# Editing a nanobody against an SMP domain-containing protein

The binder covers a largely helical surface of an SMP domain-containing protein from Pentapetalae, where small and hydrophobic side chains are bordered by charged ones. Every structure and every effect on binding here is computed, not measured.

Target sequence: MSQEQPQRPQANQFPEATENHASDPGLVLDKNAITIGEALETSALTRAGDKPLDQSDAAAIQAAEMRATGKNQTEPGGLGAMAQSAATRNTRTMPLQKTTLADVVSGAREKLGADKAVTREDAERVIGAELRNKDDMKTTPGGVAGSMAAAATLNQKTKSG

Starting nanobody: QVQLVESGGGLVQSGDSLRLSCTASGRTSEIGRMGWYRQAPGKRRELVADIIGDLLINYADSVKGRFTISRDNTKDTVYLQMNSLKPEDTAVYYCNANRILDFEDYWGKGTQVTVSS

The two are predicted to dock like this:
């Protein structure tokens, strides 16, 4: 059956997360949650960060900004607007001159008007935004949706520990 | 600081199944994404499937419906169930993992899968 690849599935169809019983070893990490800005900056450091920013990246960044600010629209001149402008400009820019994902999301913590810890719902919204804008219905490895998903996953583990 | 060890590769006939395993050790508490890549002779390494927590699973189009990725968080292990294998699936399969906090990409040494017709 070819339906193994999810259309963006409901969160309740994922494998159940298991709570941990023990603390990590002697070097204790801070229990500070990873913020949306930090997750976005993470995507700049992966191989996805070196790729030209496209419309799916811009949609994901806009969704992340709205989750960070709590508003139902992007900020004028904000990170989401910058990403959309870059994606549009890239459609008519020579390959070596294109704006990369890293160019836009580097410094995202400072470019967002507000920030917060990544929740599971935040990640789900960003994943959905990226997928709706991908012809192959796949997220980019290490990209915006993936970084948000990883941050949400880690935040769940640190809360449980 | 993270080591990945693959197992389960081998020589099989077209139509057979194999199950690959990859176990992570070391500083594994912050691994968010694990996945499988493959590289056939003369080709670029390509993503086969990845899994991030319980939120996100992706497959290459060429394996959809035949391969299933899963993860056992209690053992820091990711699996790739490969059904209905074809000669085109012949490749070295590599386990990959990412720790978000230190921004490092980890790779196993790979396990050979050979599918004869």
């Amino acid at each position: 059956m070819s339906q193994e690849q999810p259309q963006r599935p409901q969160a309740n169809q994922f494998p159940e997360a298991t709570e941990n019983h023990a603390s990590d070893p002697g070097l204790v990490l801070d229990k500070n949650a990873i913020t949306i800005g930090e997750a976005l900056e993470t995507s700049a450091l992966t191989r996805a960060g070196d790729k030209p920013l496209d419309q799916s990246d811009a949609a994901a960044i806009q969704a992340a900004e709205m989750r960070a600010t709590g508003k139902n629209q992007t900020e004028p001149g904000g990170l989401g607007a910058m990403a959309q402008s870059a994606a549009t400009r890239n459609t008519r820019t020579m390959p070596l001159q294109k704006t990369t994902l890293a160019d836009v999301v580097s410094g995202a913590r400072e470019k967002l008007g507000a920030d917060k810890a990544v929740t599971r719902e935040d990640a789900e919204r960003v994943i959905g935004a990226e997928l709706r804008n991908k012809d192959d219905m796949k997220t980019t490895p290490g990209g915006v949706a993936g970084s948000m998903a990883a941050a949400a996953t880690l935040n769940q583990k640190t809360k449980s520990g | 600081q993270v080591q990945l060890v693959e197992s389960g590769g081998g020589l099989v006939q077209s139509g057979d199944s194999l199950r690959l395993s990859c176990t992570a050790s070391g500083r594994t508490s912050e691994i968010g994404r694990m996945g499988w890549y493959r590289q056939a002779p003369g080709k670029r390494r390509e993503l086969v499937a990845d899994i991030i927590g319980d939120l996100l699973i992706n497959y290459a189009d060429s394996v959809k419906g035949r391969f299933t990725i899963s993860r056992d968080n209690t053992k820091d292990t990711v699996y790739l169930q490969m059904n209905s294998l074809k000669p085109e699936d012949t490749a070295v399969y590599y386990c990959n993992a990412n720790r978000i906090l230190d921004f490092e990409d980890y790779w196993g040494k790979g396990t050979q899968v050979t599918v004869s017709s």

Numbering is sequential along each chain, not by an antibody scheme. At the start, the binder's CDR3 meets the target's Ile34, Thr42, Leu45 and the helix bearing Ala150 and Leu154. CDR2 reaches from that helix to the target's Arg120, Lys138 and Thr139. Each variant is built on the running best and compared with it.

## 1. G32D

After G32D, does the binder bind the target more or less avidly?

Prediction: Apparently neither; binding looks about unchanged. In CDR1, Gly32 only grazes the target's Ala150, whereas aspartate rests against Ala150 and Leu154. The pose shifts, adding contacts with the target's Lys157 and Thr42. Placing a charge against nonpolar side chains may offset these gains. The starting design remains the running best.

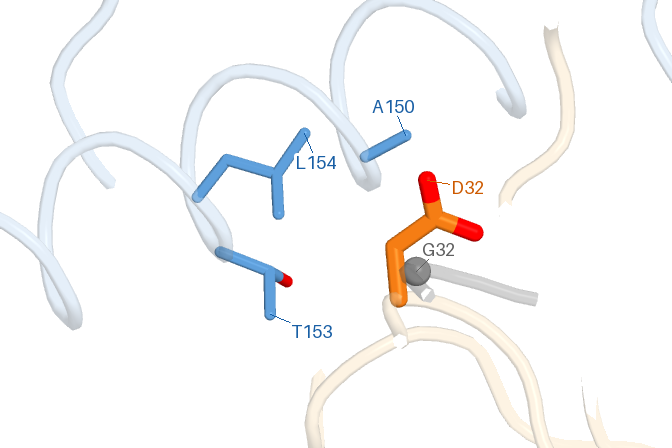
G32D beside the target's Ala150, Thr153 and Leu154, with the old side chain gray, the new one orange and target residues blue. Dashes in these pictures mark polar contacts in a single prediction; only those that persist from model to model count as bonds in the text.

## 2. I100V, L101N

Do I100V and L101N cost us anything in binding to the target?

Prediction: Yes, much of the modelled binding is lost. In CDR3, Ile100 sits among the target's Ile34, Thr42, Ala150, Ala151 and Leu154, and Leu101 also touches Ile34. The variant has no reliable placement. Reduced hydrophobic cover could be responsible, but neither edit is tested alone. Both are dropped.

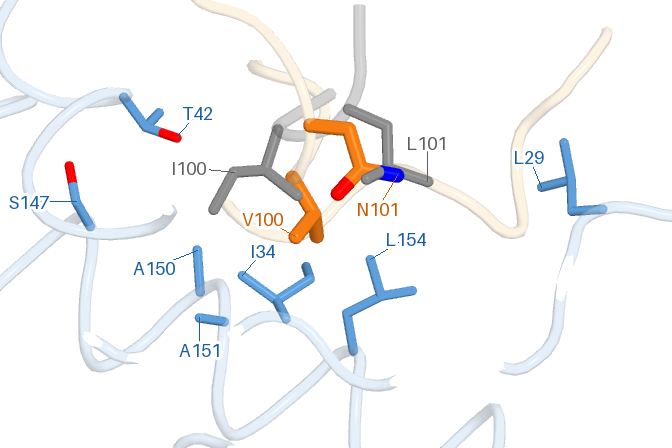
I100V and L101N, overlaid on the earlier pose, near the target's Ile34, Thr42 and Leu154.

## 3. R33N

Would the R33N variant hurt the binder's grip on the target?

Prediction: Yes, it would be expected to weaken binding sharply. Arg33 in CDR1 makes no lasting contact with the target, yet with asparagine there the complex cannot be modelled dependably. The contacts do not explain this. Arg33 stays in the running best.

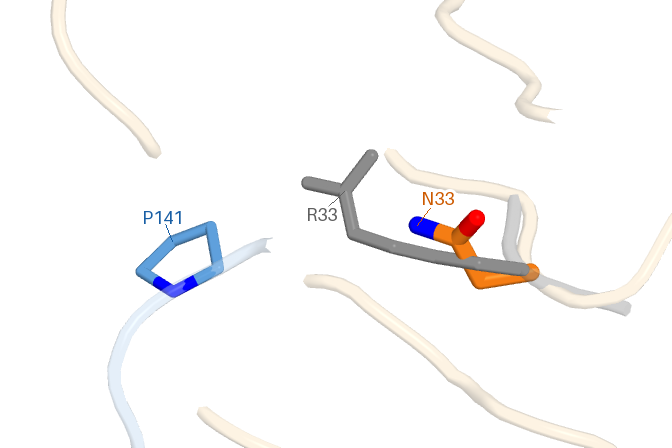
R33N, overlaid on the earlier pose, near the target's Pro141.

## 4. N58D, I100Q

If the variant with N58D and I100Q were made, would it lose grip on the target?

Prediction: No, its computed grip stays about the same. Asn58 in CDR2 hydrogen-bonds to the target's Thr139, including its backbone; in the shifted pose, aspartate lies against Lys138 instead. Gln100 gives up most of isoleucine's nonpolar contacts but keeps Ala150 and hydrogen-bonds to the backbone of the target's Ser147. The new contacts may compensate for the old. Neither edit is kept.

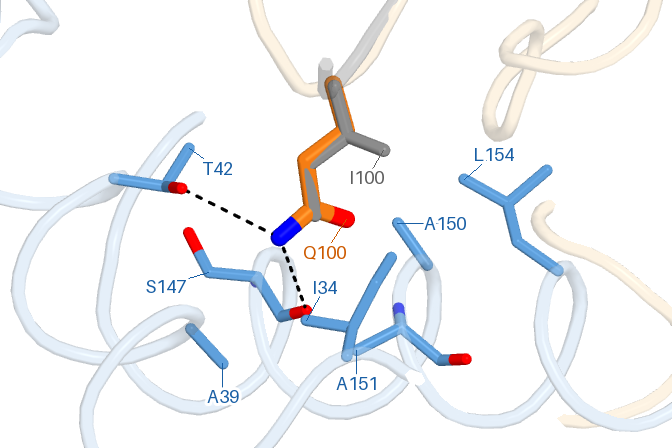
I100Q among the target's Ile34, Ser147, Ala150 and Leu154.

## 5. N58Y

After N58Y, does the binder bind the target more or less avidly?

Prediction: Less avidly, it seems. Tyrosine replaces the small amide that hydrogen-bonds to the target's Thr139, and the binder's position becomes uncertain. Since aspartate is tolerated here alongside I100Q, the ring's bulk is a likelier problem than the lost bonds alone. The edit is discarded.

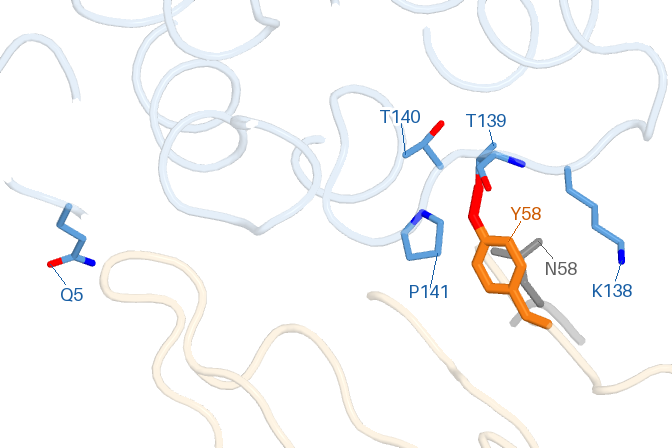
N58Y beside the target's Lys138, Thr139 and Pro141.

## 6. G32A, I100F

Do G32A and I100F cost us anything in binding to the target?

Prediction: No, predicted binding improves greatly. Where glycine only brushes the target's Ala150, Ala32 nestles against Ala150, Thr153 and Leu154. Phe100 retains all of isoleucine's partners and adds the target's Ser147. The pose shifts, and the binder's Ser29 gains a backbone hydrogen bond to the target's Lys157.

A methyl group and a broad ring plausibly fit this alanine-rich helix more snugly, though their shares cannot be separated. This variant becomes the running best.

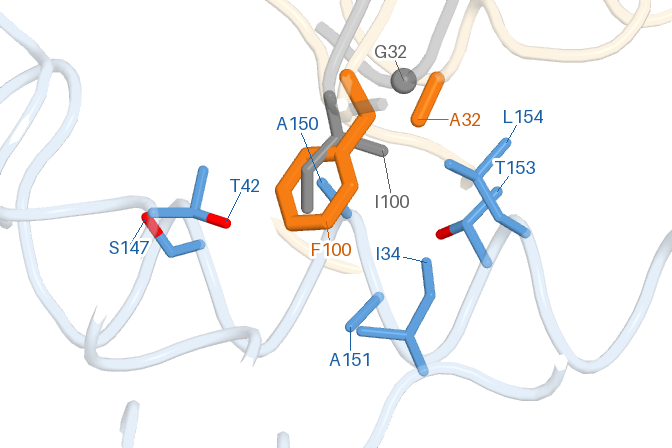
G32A and I100F with the target's Ile34, Ser147, Ala150, Thr153 and Leu154.

## 7. D54E, N58Y, F100L

Would the variant with D54E, N58Y and F100L hurt the binder's grip on the target?

Prediction: Yes, modelled binding would weaken greatly, with no trustworthy pose. The edits lengthen the CDR2 side chain that forms a salt bridge with the target's Arg120, replace the hydrogen-bonding partner of Thr139, and remove the ring beside Ala150. N58Y is unfavorable alone on the starting design, so the other edits' effects are unclear. None is kept.

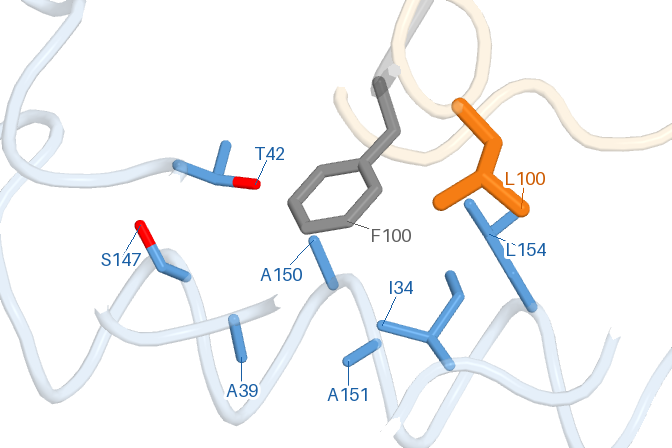
F100L, overlaid on the earlier pose, among the target's Ile34, Thr42, Ala150 and Leu154.

## 8. S29L, L55F, I57T

If the variant with S29L, L55F and I57T were made, would it lose grip on the target?

Prediction: No, its grip is expected to tighten. Leu55 in CDR2 touches the target's Arg120, Glu124 and Ala149; phenylalanine trades Glu124 for Ala123 and Ile127, nonpolar neighbors that should suit a ring. In CDR1, Leu29 leans on the target's Lys157, where serine made a backbone hydrogen bond, and framework Asp76 gains a salt bridge to that lysine. Position 57 stays out of steady contact. All three edits enter the running best, with the credit undivided.

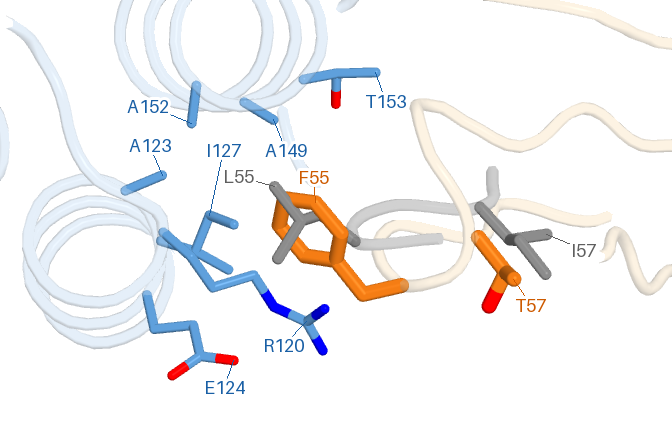
L55F and I57T, with the target's Arg120, Ala123, Ile127 and Ala149.

## 9. E30G, R33G, D102T

After E30G, R33G and D102T, does the binder bind the target more or less avidly?

Prediction: More avidly, it seems. Position 30 only skims the target's Leu154 before and after, while positions 33 and 102 have no stable contact either way. The pose shifts, but these contacts do not account for the gain. Arg33 is apparently dispensable here, despite the R33N result. All three edits are carried forward.

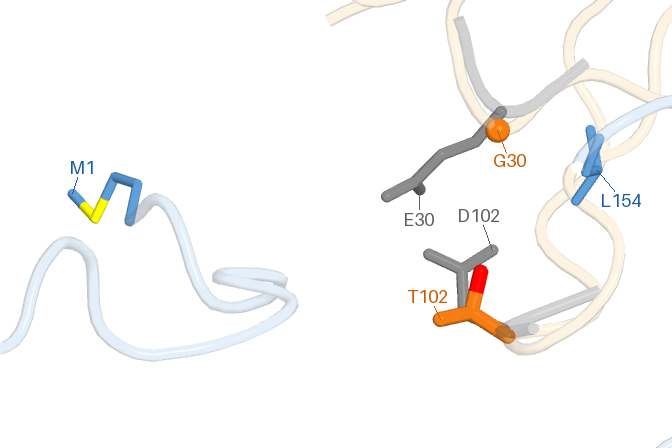
E30G and D102T, with the target's Met1 and Leu154.

## 10. L29F, G53S, Y59H

Do L29F, G53S and Y59H cost us anything in binding to the target?

Prediction: Yes, computed binding falls steeply, and no convincing pose emerges. In the running best, Leu29 engages the target's Lys157, Gly53 in CDR2 lightly touches Thr153, and the backbone of Tyr59 hydrogen-bonds to Lys138. A side chain at 53 might crowd the helix or strain the loop, but any of the edits could contribute. All are dropped.

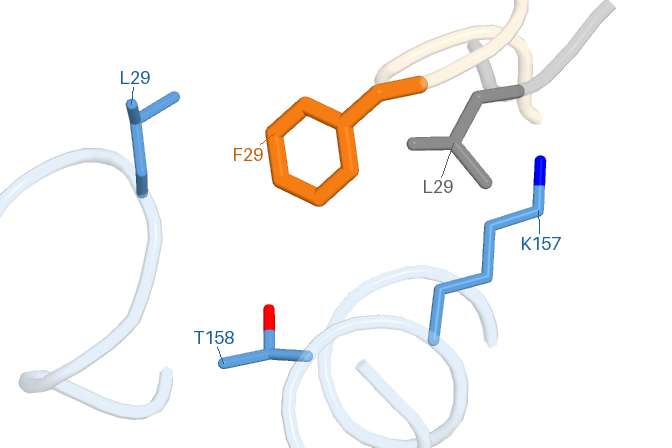
L29F near the target's Lys157 and Thr158.

## 11. L29F, F55L

Would the variant with L29F and F55L hurt the binder's grip on the target?

Prediction: Yes, it would be expected to weaken binding. Leu55 keeps the target's Arg120 and Ala149 but loses Ala123 and Ile127. Phe29 gives up leucine's hold on the target's Lys157 and only grazes Thr158. As the pose shifts, the binder's Thr28 loses its backbone bond to Lys157, while Leu56 gains contact with Thr139. Losses at either site could explain the decline. The running best stands.

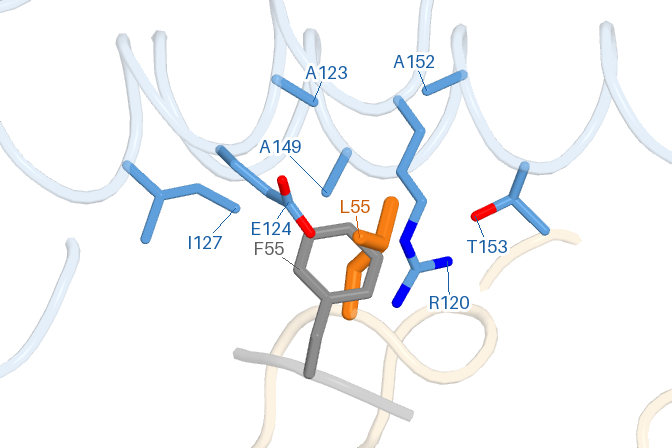
F55L beside the target's Arg120, Ala123, Ile127 and Ala149.

## 12. R99N

If the R99N variant were made, would it lose grip on the target?

Prediction: No, its modelled grip would tighten. Neither residue at this CDR3 position touches the target steadily. The pose shifts, bringing the binder's Leu101 against the target's Leu154, while Leu29 loses its backbone bond to Lys157. The benefit is probably indirect, perhaps through the way CDR3 settles. R99N joins the running best.

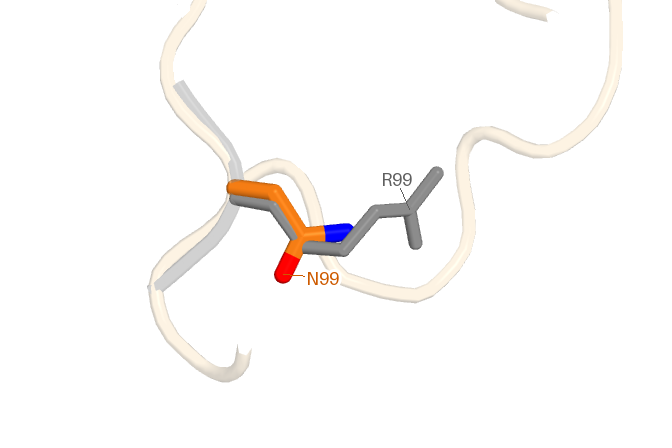
R99N, with no target residue close enough to be drawn.

## 13. L29F, F100I

After L29F and F100I, does the binder bind the target more or less avidly?

Prediction: Far less avidly, it seems. Position 29 skims the target's Leu154, Lys157 and Thr158 with either side chain. Ile100 keeps Ala150 and Leu154 but loses the ring's contacts with Ile34, Thr42, Ser147 and Ala151. The binder's Ala32 picks up Thr153 in the shifted pose. The lost ring is the likelier cause, although it is not isolated. Neither edit is kept.

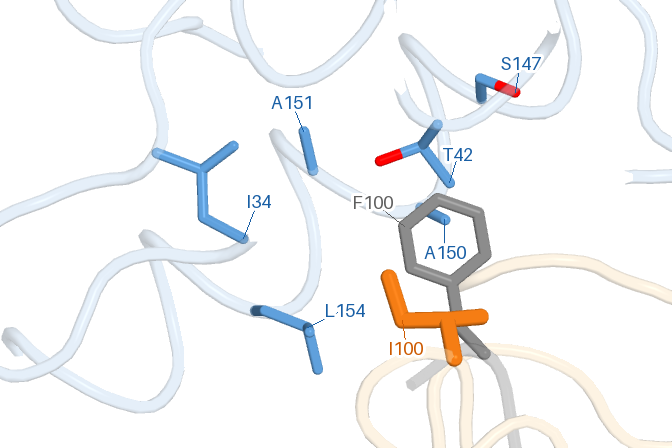
F100I among the target's Ile34, Thr42, Ser147, Ala150, Ala151 and Leu154.

## 14. G53S, N58F

Do G53S and N58F cost us anything in binding to the target?

Prediction: Yes, predicted binding drops heavily, and the placement is unreliable. Gly53 lightly touches the target's Thr153, and Asn58 by now only brushes Lys138 and Thr139. With so little contact to lose, added bulk or altered CDR2 shape seems more plausible, in keeping with N58Y. Both edits are discarded.

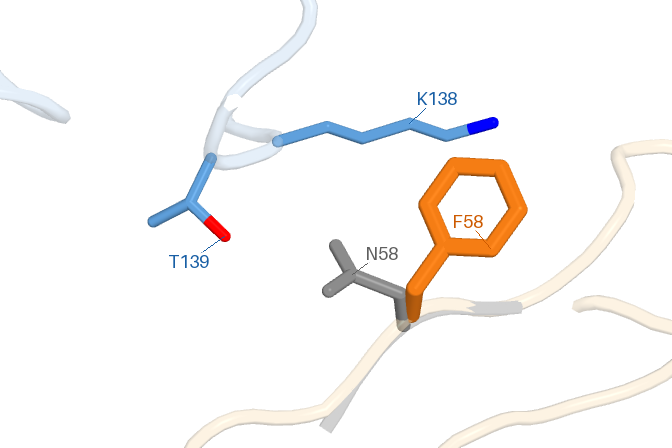
N58F, overlaid on the earlier pose, beside the target's Lys138 and Thr139.

## 15. A32G, G53A, F100I

Would the variant with A32G, G53A and F100I hurt the binder's grip on the target?

Prediction: Yes, computed binding would weaken severely, leaving no dependable pose. The edits remove the methyl and ring that meet the target's Ala150 and Leu154, and add a side chain near Thr153. Undoing the favorable pair from variant 6 could suffice, so G53A's part is unknown. The running best is unchanged.

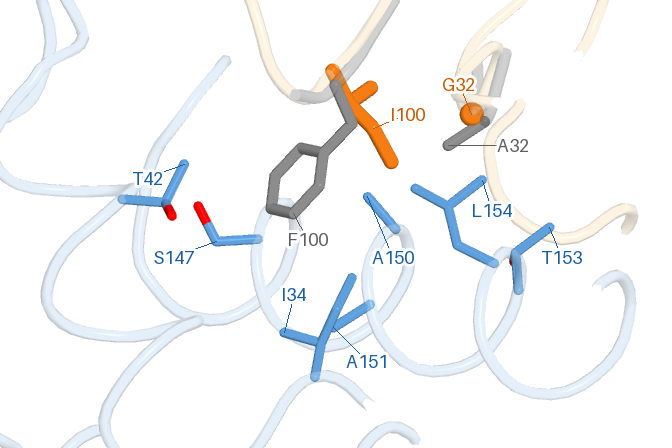
A32G and F100I, overlaid on the earlier pose, with the target's Ile34, Ala150, Thr153 and Leu154.

## What this target wants from a binder

The overall best is variant 12, carrying S29L, E30G, G32A, R33G, L55F, I57T, R99N, I100F and D102T. Its interface is modelled with confidence, and its predicted binding far exceeds that of the start.

Final sequence: QVQLVESGGGLVQSGDSLRLSCTASGRTLGIAGMGWYRQAPGKRRELVADIIGDFLTNYADSVKGRFTISRDNTKDTVYLQMNSLKPEDTAVYYCNANNFLTFEDYWGKGTQVTVSS

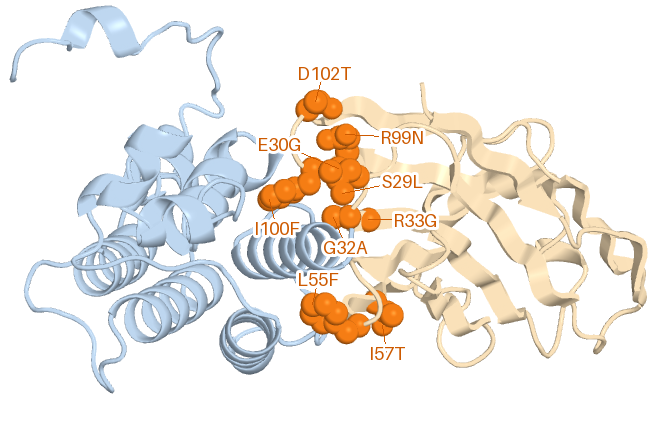
The final complex, with the target pale blue, the binder pale orange and side chains that differ from the start as orange spheres.

The predictions favor a nonpolar center. The binder's Phe100 spans the target's Ile34, Thr42 and the helix around Ala150, with small Ala32 alongside. A second ring, Phe55, covers the target's Arg120, Ala123, Ile127 and Ala149. The binder's Ile52, Leu56, Leu101 and Phe103 complete the hydrophobic contact.

Around the rim, the favored design pairs acids with the target's bases: Asp54 with Arg120, Asp61 with Lys138 and Asp76 with Lys157, although the binder's Arg71 also lies near that last lysine. Backbone hydrogen bonds link the binder's Thr28 and Ile31 to Lys157, and Tyr59 to Lys138. Away from direct contact, the predictions favor asparagine over arginine at binder position 99.

They disfavor an aromatic ring at binder position 58. On evidence from combined edits only, they also argue against phenylalanine at 29, replacing Gly53, and exchanging Phe55 or Phe100 for smaller aliphatic side chains.